# Tuning a nanobody against an excisionase-family protein

The target is an excisionase-family DNA binding domain-containing protein from Microbacterium.

Target sequence: MRTGDSLHKPNWASIQTVAEYLDVSDDTIRRMIARGDIPARRFGPRLIRIDMNLLEAAREPVVLTEDQA

Starting nanobody, numbered sequentially along the chain: DVQLVESGGGSVQAGGSLRLSCAASGKGVFILFMGWFRQAPGKEREGVAAGSRVSGRTYYADSVKGRFTVSLDNAENTVYLQMNSLKPEDTALYYCAAARVVAGDPLDPKEYDYWGQGTQVTVSS

Computed backbone of the complex, before any changes:
């Protein structure tokens, strides 16, 4: 098992970028941050960033099948 | 689609404990929330407990606070529900559920995209 330096480097993204990535509204992301469902960091009064590496932890393993309808 | 498989249901005397498990697998979809819902005969499905897989934040229905604990094991893609001090009114079919995001109430069934088949919990007095 390797806990490499890349696991400690944040990948900061805006609320808009995360919303586009997840295909939801900016307001959905803002509500989840406000509730504490998504960790976010404030770099200024209106400068909020989300570490995309933390979101990747919520991705389920891919199971490939022949029947992909 | 994401598959959810529940286990751990059964019958127990009032005051007893049960632990439910739910394993998730699927097409690499983001699942930010997993949770437990229940439905007793003649009643609407209601949220029991849920949590964020990213932050670990948890939510509980008032009727189960202090008795039930939801926990998430991201390494195993599994959510658990530890049910202690069980009461006859906890008798229901318990469902595991998962959601990409939760815009509103984490205990609202309408927020959840994927559902398991359910596991029966019966608490006798």
């Amino acid at each position: 098992m390797r806990t490499g330096d890349s696991l400690h480097k944040p990948n900061w993204a805006s609320i808009q970028t995360v919303a586009e990535y997840l295909d939801v509204s900016d307001d959905t992301i803002r509500r989840m941050i406000a509730r504490g469902d998504i960790p976010a960091r404030r770099f200024g009064p209106r400068l909020i960033r989300i570490d995309m590496n933390l979101l990747e932890a919520a991705r389920e393993p891919v199971v490939l099948t022949e029947d992909q309808a | 689609d994401v598959q959810l498989v529940e286990s751990g249901g059964g019958s127990v005397q009032a005051g007893g404990s049960l632990r439910l498990s739910c394993a998730a697998s699927g097409k690499g979809v983001f699942i930010l929330f997993m949770g437990w819902f229940r439905q007793a005969p003649g009643k609407e499905r209601e949220g029991v407990a849920a949590g964020s897989r990213v932050s670990g934040r948890t939510y509980y229905a008032d009727s189960v606070k202090g008795r039930f604990t939801v926990s998430l094991d991201n390494a195993e893609n599994t959510v658990y529900l530890q049910m202690n001090s069980l009461k006859p009114e906890d008798t229901a079919l318990y469902y595991c559920a998962a959601a990409r995001v939760v815009a509103g109430d984490p205990l609202d069934p309408k927020e959840y995209d994927y559902w398991g088949q359910g596991t029966q919990v019966t608490v006798s007095s």

All structures and effects described here are computational predictions about the interface, not measurements.

## 1. V29I and F30Q

In the binder's CDR1, Val29 pairs its backbone with target Glu60, while Phe30 lies against target Tyr21, Leu22, Leu55, Glu56, Ala58 and Arg59. The predicted effect of changing both is positive, and this candidate becomes the current lead.

Gln30 keeps only Tyr21 and Leu22, but hydrogen-bonds to the tyrosine. Binder Lys27 and Ile29 add backbone bonds to Glu60, and binder Val2 and Ser25 reach Glu60 and Pro61, respectively. A better-seated loop may explain the gain, though neither change can be credited alone.

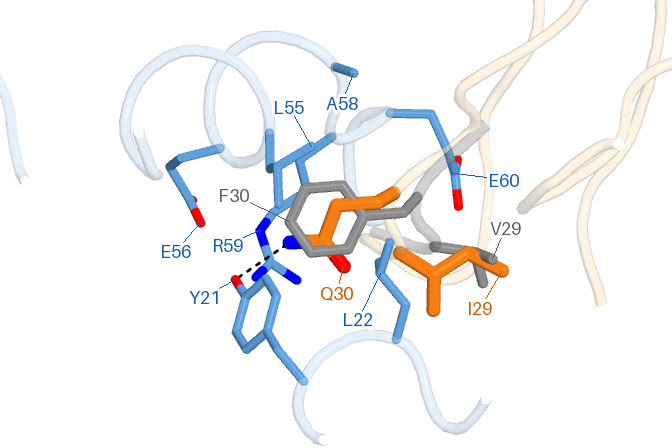
V29I and F30Q near target Tyr21, Leu22 and Glu60, with old side chains gray, new ones orange and target residues blue. These views use one predicted model apiece and draw its polar contacts as dashes; the text goes by what most predictions agree on, which may be fewer bonds.

## 2. A103D

Ala103, in CDR3, touches target Thr28 and bonds through its backbone to Arg35. Aspartate here leaves predicted binding about the same, so the current lead stays.

Asp103 adds a hydrogen bond to Thr28 and a salt bridge with target Arg31. These may merely repay the cost of stripping water from charged groups.

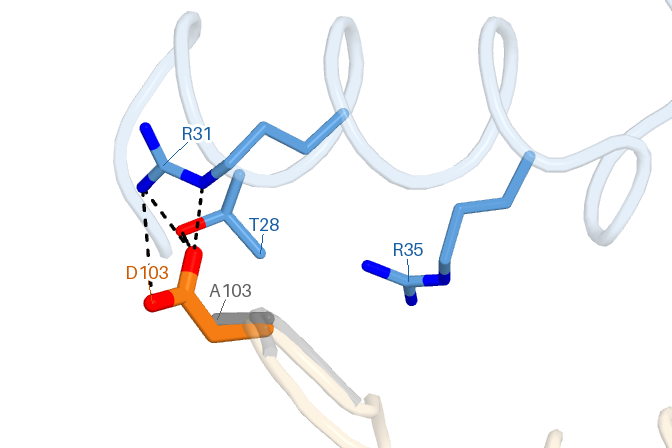
A103D beside target Thr28, Arg31 and Arg35.

## 3. G28N

Gly28, in CDR1, makes backbone hydrogen bonds with target Arg59 and Glu60. The asparagine candidate is predicted to bind worse and is dropped.

Asn28 engages Arg59 and Val62 but lets go of Glu60, as do binder Val2 and Gly26. Glycine probably permits a close approach or backbone shape that a side chain disturbs.

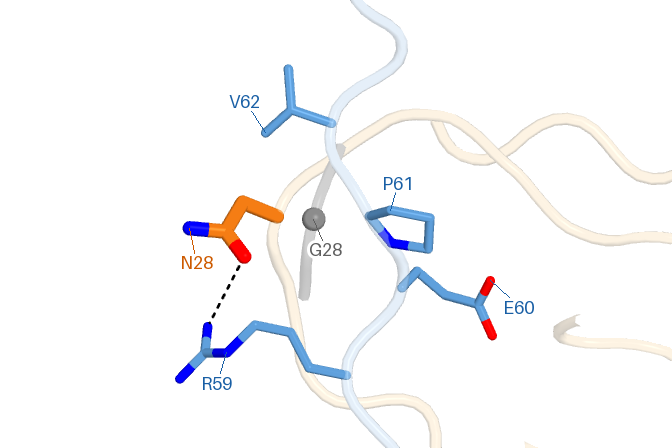
G28N along target Arg59 to Val62.

## 4. Q30I and V54L

Binder Gln30 contacts target Tyr21 and Leu22, while Val54, in CDR2, rests on target Pro39, Leu54 and Leu55. Together the changes have a positive predicted effect, making this the current lead.

Ile30 gives up the hydrogen bond to Tyr21 but extends its contacts to Leu55 and Arg59. The binder's new Leu54 also reaches target Ile38. Both plausibly fill largely hydrophobic surfaces better, although their shares cannot be separated.

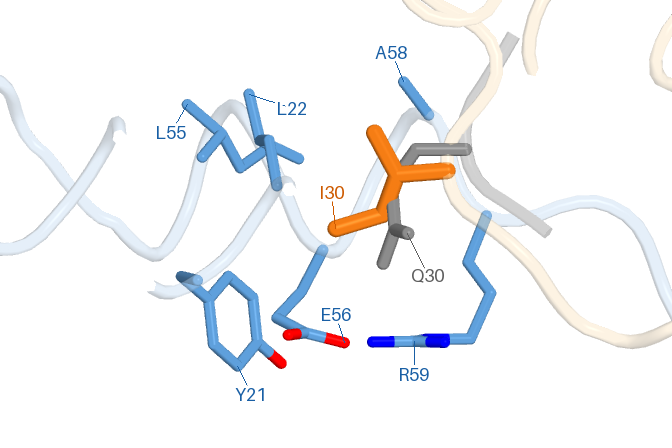
Q30I among target Tyr21, Leu22, Leu55 and Arg59.

## 5. K27H and F33Y

In CDR1, the backbone of Lys27 bonds to target Glu60, and Phe33 sits against target Met32 and Asp37. The pair makes no appreciable predicted difference and is not kept.

Tyr33 adds hydrogen bonds to target Arg35 and Asp37. His27, however, loses Glu60 and only grazes Gln68, while binder Ser25 and Gly26 lose contacts too. A gain and a loss may be cancelling.

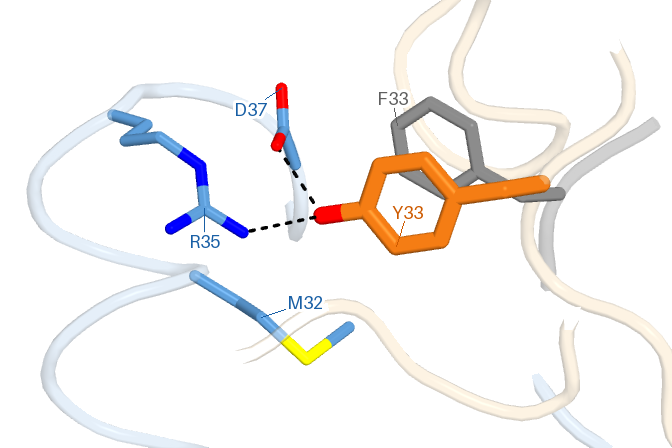
F33Y beside target Met32, Arg35 and Asp37.

## 6. I30Y and V101I

Binder Ile30 contacts target Tyr21, Leu22, Leu55 and Arg59, and Val101, in CDR3, covers target Val24, Thr28 and Met32. This candidate is predicted to bind far worse, so both changes are discarded.

Tyr30 retains its neighbours and even hydrogen-bonds to Arg59, but Ile101 keeps only Val24, and binder Leu32 leaves Met32. Extra bulk at either site may push the surfaces apart.

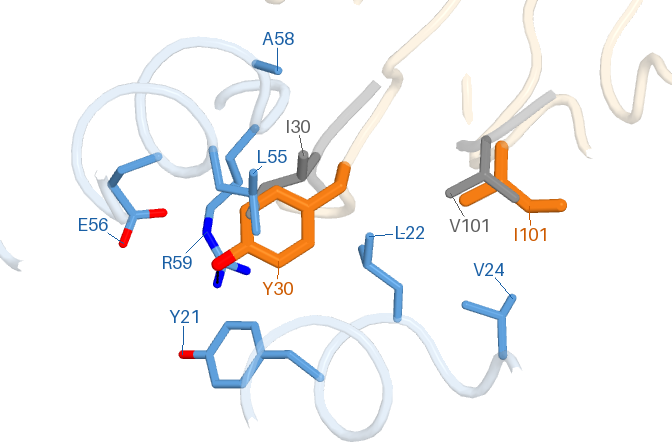
I30Y and V101I near target Tyr21, Leu22, Val24 and Arg59.

## 7. R53K and V102M

Arg53, in CDR2, leans on target Ala58 and hydrogen-bonds to its backbone. Val102, in CDR3, makes a backbone bond to target Arg35. The predicted effect is neutral, and the current lead stands.

Lys53, also long and positive, reproduces arginine's contacts. Met102 picks up target Met32 as binder Val101 loses it, which looks like an even exchange.

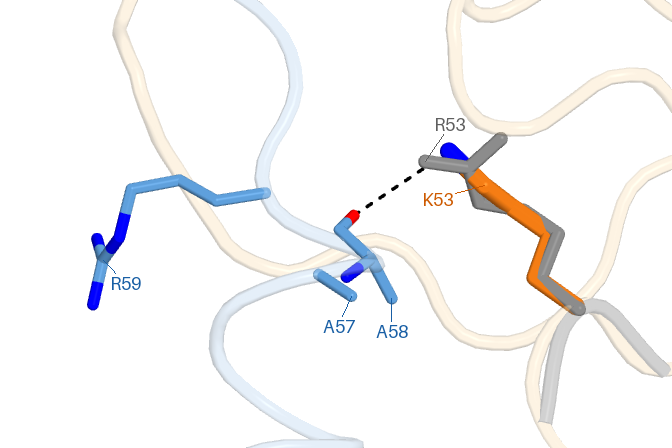
R53K beside target Ala57, Ala58 and Arg59.

## 8. R53N and G104D

Binder Arg53 holds target Ala58, and the backbone of Gly104, in CDR3, bonds to target Arg35. Changing both has a strongly negative predicted effect, and neither is kept.

Asn53 scarcely reaches Ala58, probably because it is too short. Asp104 trades the Arg35 bond for a salt bridge with Arg31, and CDR1 loses bonds to target Glu60 and Pro61. Either change could be responsible.

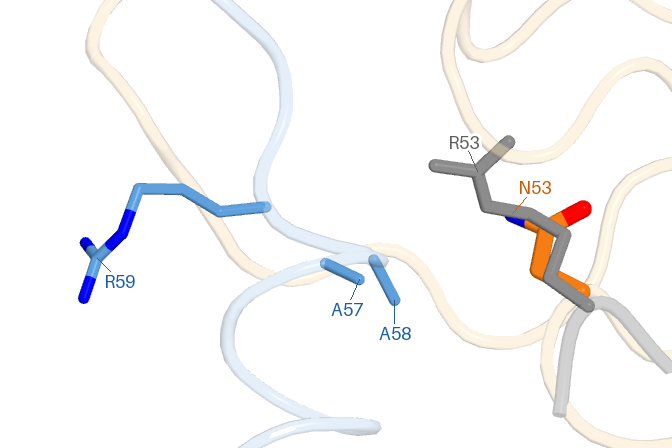
R53N beside target Ala57, Ala58 and Arg59.

## 9. I29F and R53L

Binder Ile29 nestles against target Glu60 and bonds to it through the backbone, while Arg53 bonds to target Ala58. Predicted binding is far worse, and the current lead is unchanged.

Phe29 loses Glu60 and only brushes nearby residues. Leu53, whose side chain cannot hydrogen-bond, finds no lasting contact. Losing both anchors at once probably accounts for the drop.

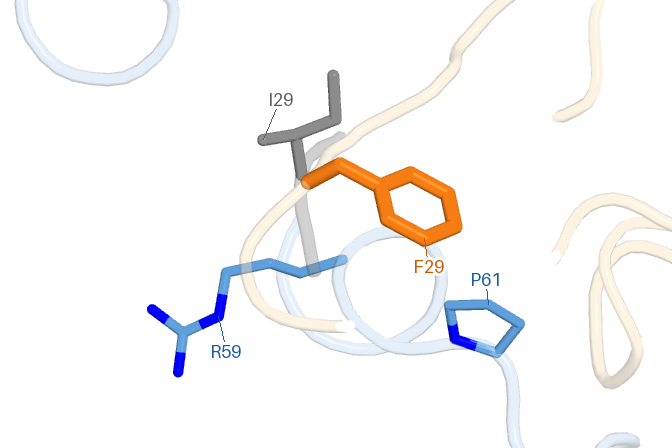
I29F near target Arg59 and Pro61, with the old binder laid onto the new pose.

## 10. F33Y

Binder Phe33, against target Met32 and Asp37, now changes alone. The candidate is predicted to bind better and takes over as the current lead.

Tyr33 preserves the ring contacts and hydrogen-bonds to Arg35 and Asp37, while binder Pro106 settles against Arg35. Tyrosine seems suited to a spot where hydrophobic and charged groups meet. This also suggests that K27H masked the benefit in candidate 5.

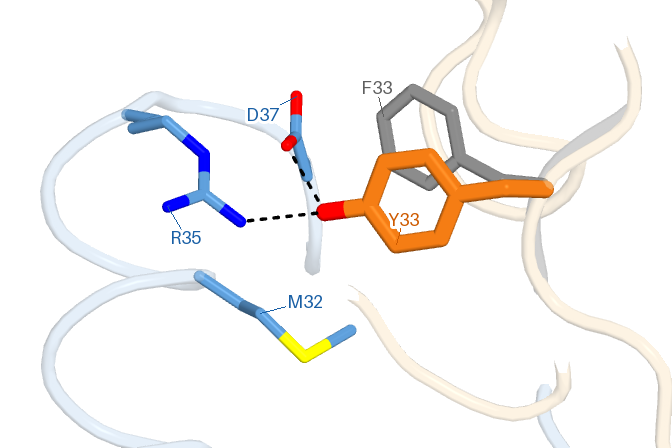
F33Y with target Met32, Arg35 and Asp37.

## 11. I30L

Binder Ile30 sits among target Tyr21, Leu22, Leu55 and Arg59. Its isomer leucine has a negative predicted effect, so isoleucine stays.

Leu30 gains Ala58 but loses Tyr21. Binder Gly26 and Lys27 lose bonds to target Glu60, although binder Arg53 forms a salt bridge with it. With size unchanged, the branching of the side chain probably matters for seating CDR1.

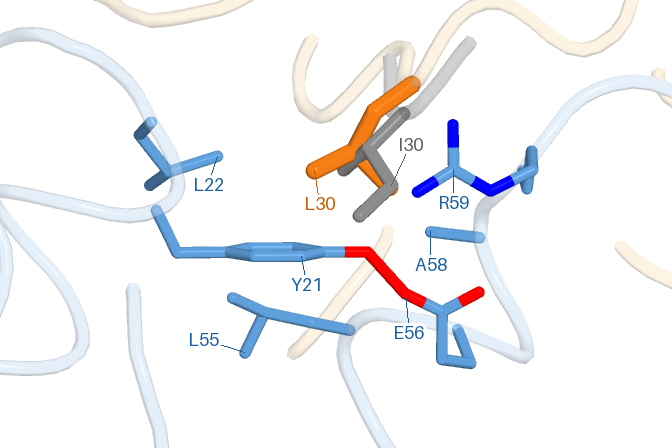
I30L among target Tyr21, Leu22, Leu55, Ala58 and Arg59.

## 12. G28E

Binder Gly28 bonds through its backbone to target Arg59 and Glu60. With glutamate, the candidate is predicted to bind worse and is set aside.

Glu28 keeps only the backbone bond to Arg59, with no salt bridge, and binder Gly26 unpairs from target Pro61 and Val63. Since neutral asparagine also hurt, having a side chain seems a likelier problem than charge alone.

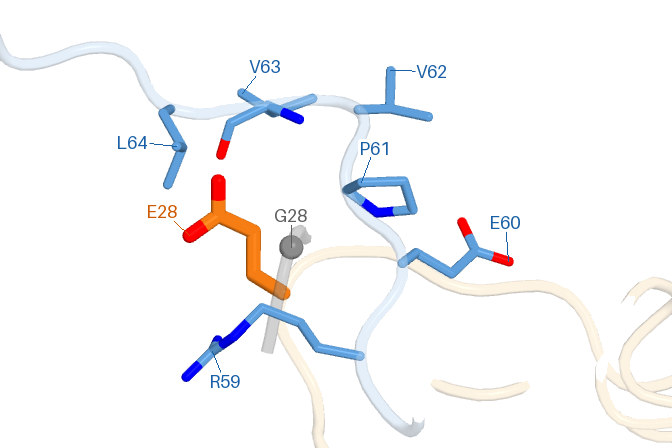
G28E along target Arg59 to Leu64.

## 13. G28F and I29W

Binder Gly28 and Ile29 both pair with the backbone of target Glu60. The predicted effect of placing aromatic rings here is negative, and the current lead remains.

Phe28 lies against Arg59 and Glu60, still bonding to the latter, while Trp29 moves to target Tyr21 and Leu22. The loop appears to rearrange around the rings, giving up its backbone pairing with Glu60 and Pro61.

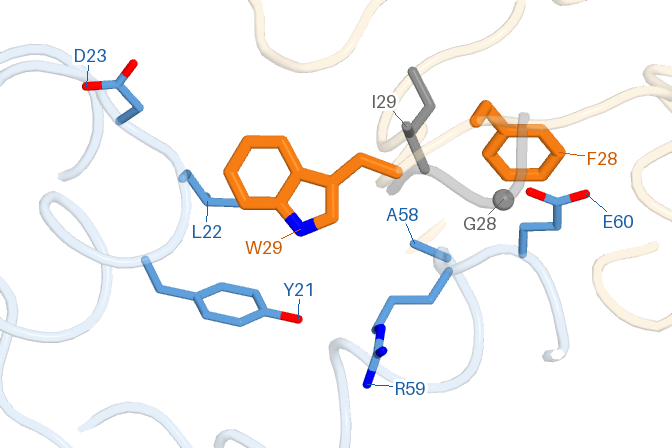
G28F and I29W near target Tyr21, Leu22, Arg59 and Glu60, with the old binder laid onto the new pose.

## 14. S52K and R57Q

In CDR2, Ser52 touches target Asp37 and hydrogen-bonds to its backbone, while Arg57 bonds to the backbone of target Arg35. This candidate is predicted to bind far worse and goes no further.

The complex cannot be modelled reliably, so no contacts explain the result. Lysine may be too large for serine's place, or glutamine too short to replace arginine.

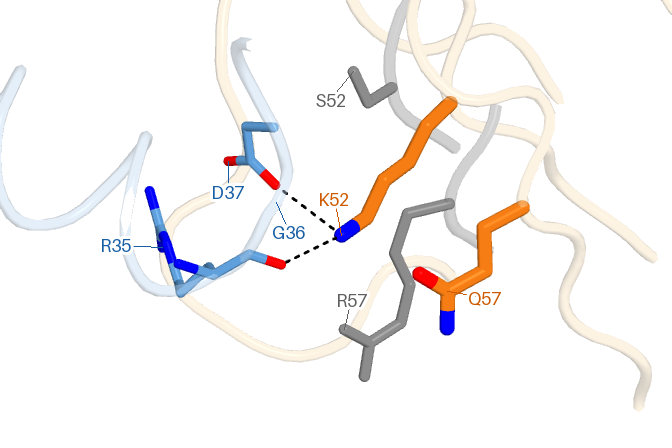
S52K and R57Q near target Arg35, Gly36 and Asp37.

## 15. G104A

Binder Gly104 makes a backbone bond to target Arg35. Alanine leaves the prediction essentially level, and glycine is retained.

Ala104 keeps that bond, suggesting there is room for a methyl group. Binder Gly28 and Ser55 lose some hydrogen bonding elsewhere, without evident cost.

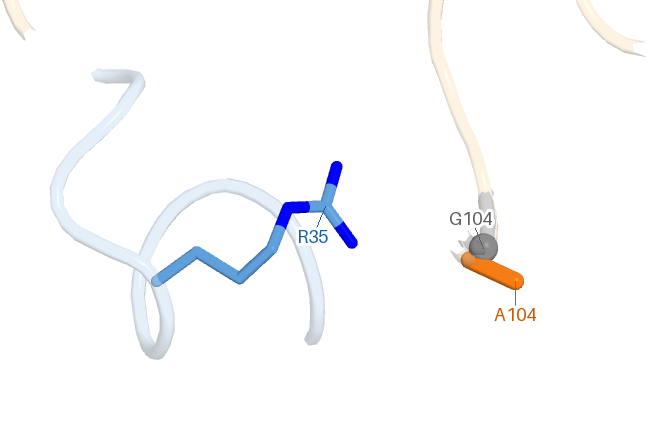
G104A beside target Arg35.

## 16. G26R and I30L

In CDR1, Gly26 makes backbone bonds with target Glu60, Pro61 and Val63, and Ile30 contacts target Tyr21, Leu22, Leu55 and Arg59. The predicted effect is negative, so neither change is adopted.

Arg26 bonds instead to the backbone of Ala58 and Arg59, and Leu30 loses Tyr21 and Leu55. The disrupted pairing probably matters, but I30L is unfavorable alone, so the cost of G26R is unclear.

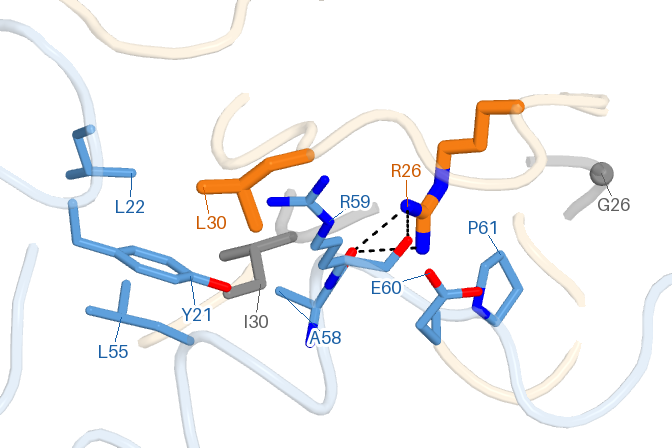
G26R and I30L near target Tyr21, Leu22 and Ala58 to Pro61.

## 17. P106F

Pro106, in CDR3, rests against target Arg35. With phenylalanine, predicted binding is far worse, and proline stays.

No trustworthy arrangement of the complex emerges, leaving the cause uncertain. Proline may hold the loop in shape, or the larger ring may not fit.

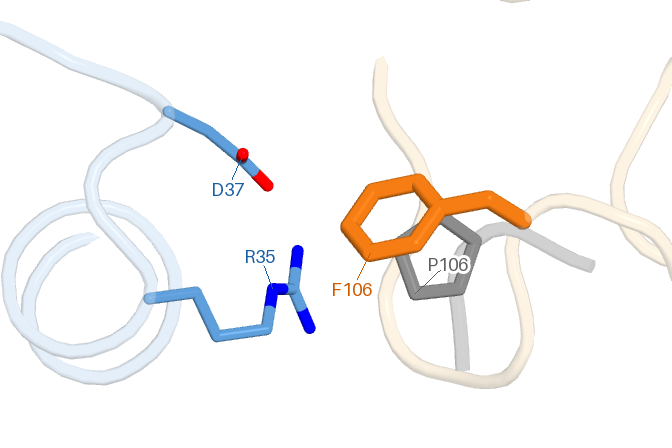
P106F near target Arg35 and Asp37.

## The resulting design

Candidate 10 is the best overall, carrying V29I, F30I, F33Y and V54L. It is predicted to bind far better than the starting nanobody, with moderate confidence in the modelled interface.

Final sequence: DVQLVESGGGSVQAGGSLRLSCAASGKGIIILYMGWFRQAPGKEREGVAAGSRLSGRTYYADSVKGRFTVSLDNAENTVYLQMNSLKPEDTALYYCAAARVVAGDPLDPKEYDYWGQGTQVTVSS

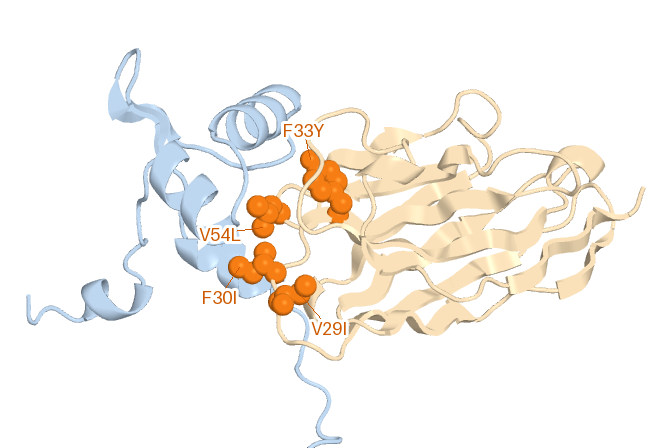
The final complex, with the target pale blue, the binder pale orange and side chains that differ from the start as orange spheres.

## What this target wants

The predictions favor a CDR1 whose backbone runs closely along target Ala58 to Val63, especially Glu60. That means keeping binder Gly28, and probably Gly26, Lys27 and Ile29. Every candidate with a side chain at position 28 or an aromatic ring at 29 is predicted to bind worse.

On the target's hydrophobic surfaces, the predictions favor aliphatic side chains of the appropriate shape: binder Ile30 against Tyr21, Leu22 and Leu55, binder Leu54 against Ile38, Leu54 and Leu55, and binder Val101 against Val24, Thr28 and Met32. At position 30, even leucine is a poorer substitute.

Around target Arg35 and Asp37, the clearest predicted gain comes from binder Tyr33, which combines a ring with a hydroxyl. Binder Pro106 is best preserved, as are Ser52 and Arg57, though these two are only changed together. Position 53 appears to need a long hydrogen-bond donor, arginine or lysine, to reach the backbone of target Ala58, and position 104 tolerates glycine or alanine. Added salt bridges to target Arg31 bring no predicted gain. Above all, the predictions argue against gaining side-chain contacts at the expense of existing backbone hydrogen bonds.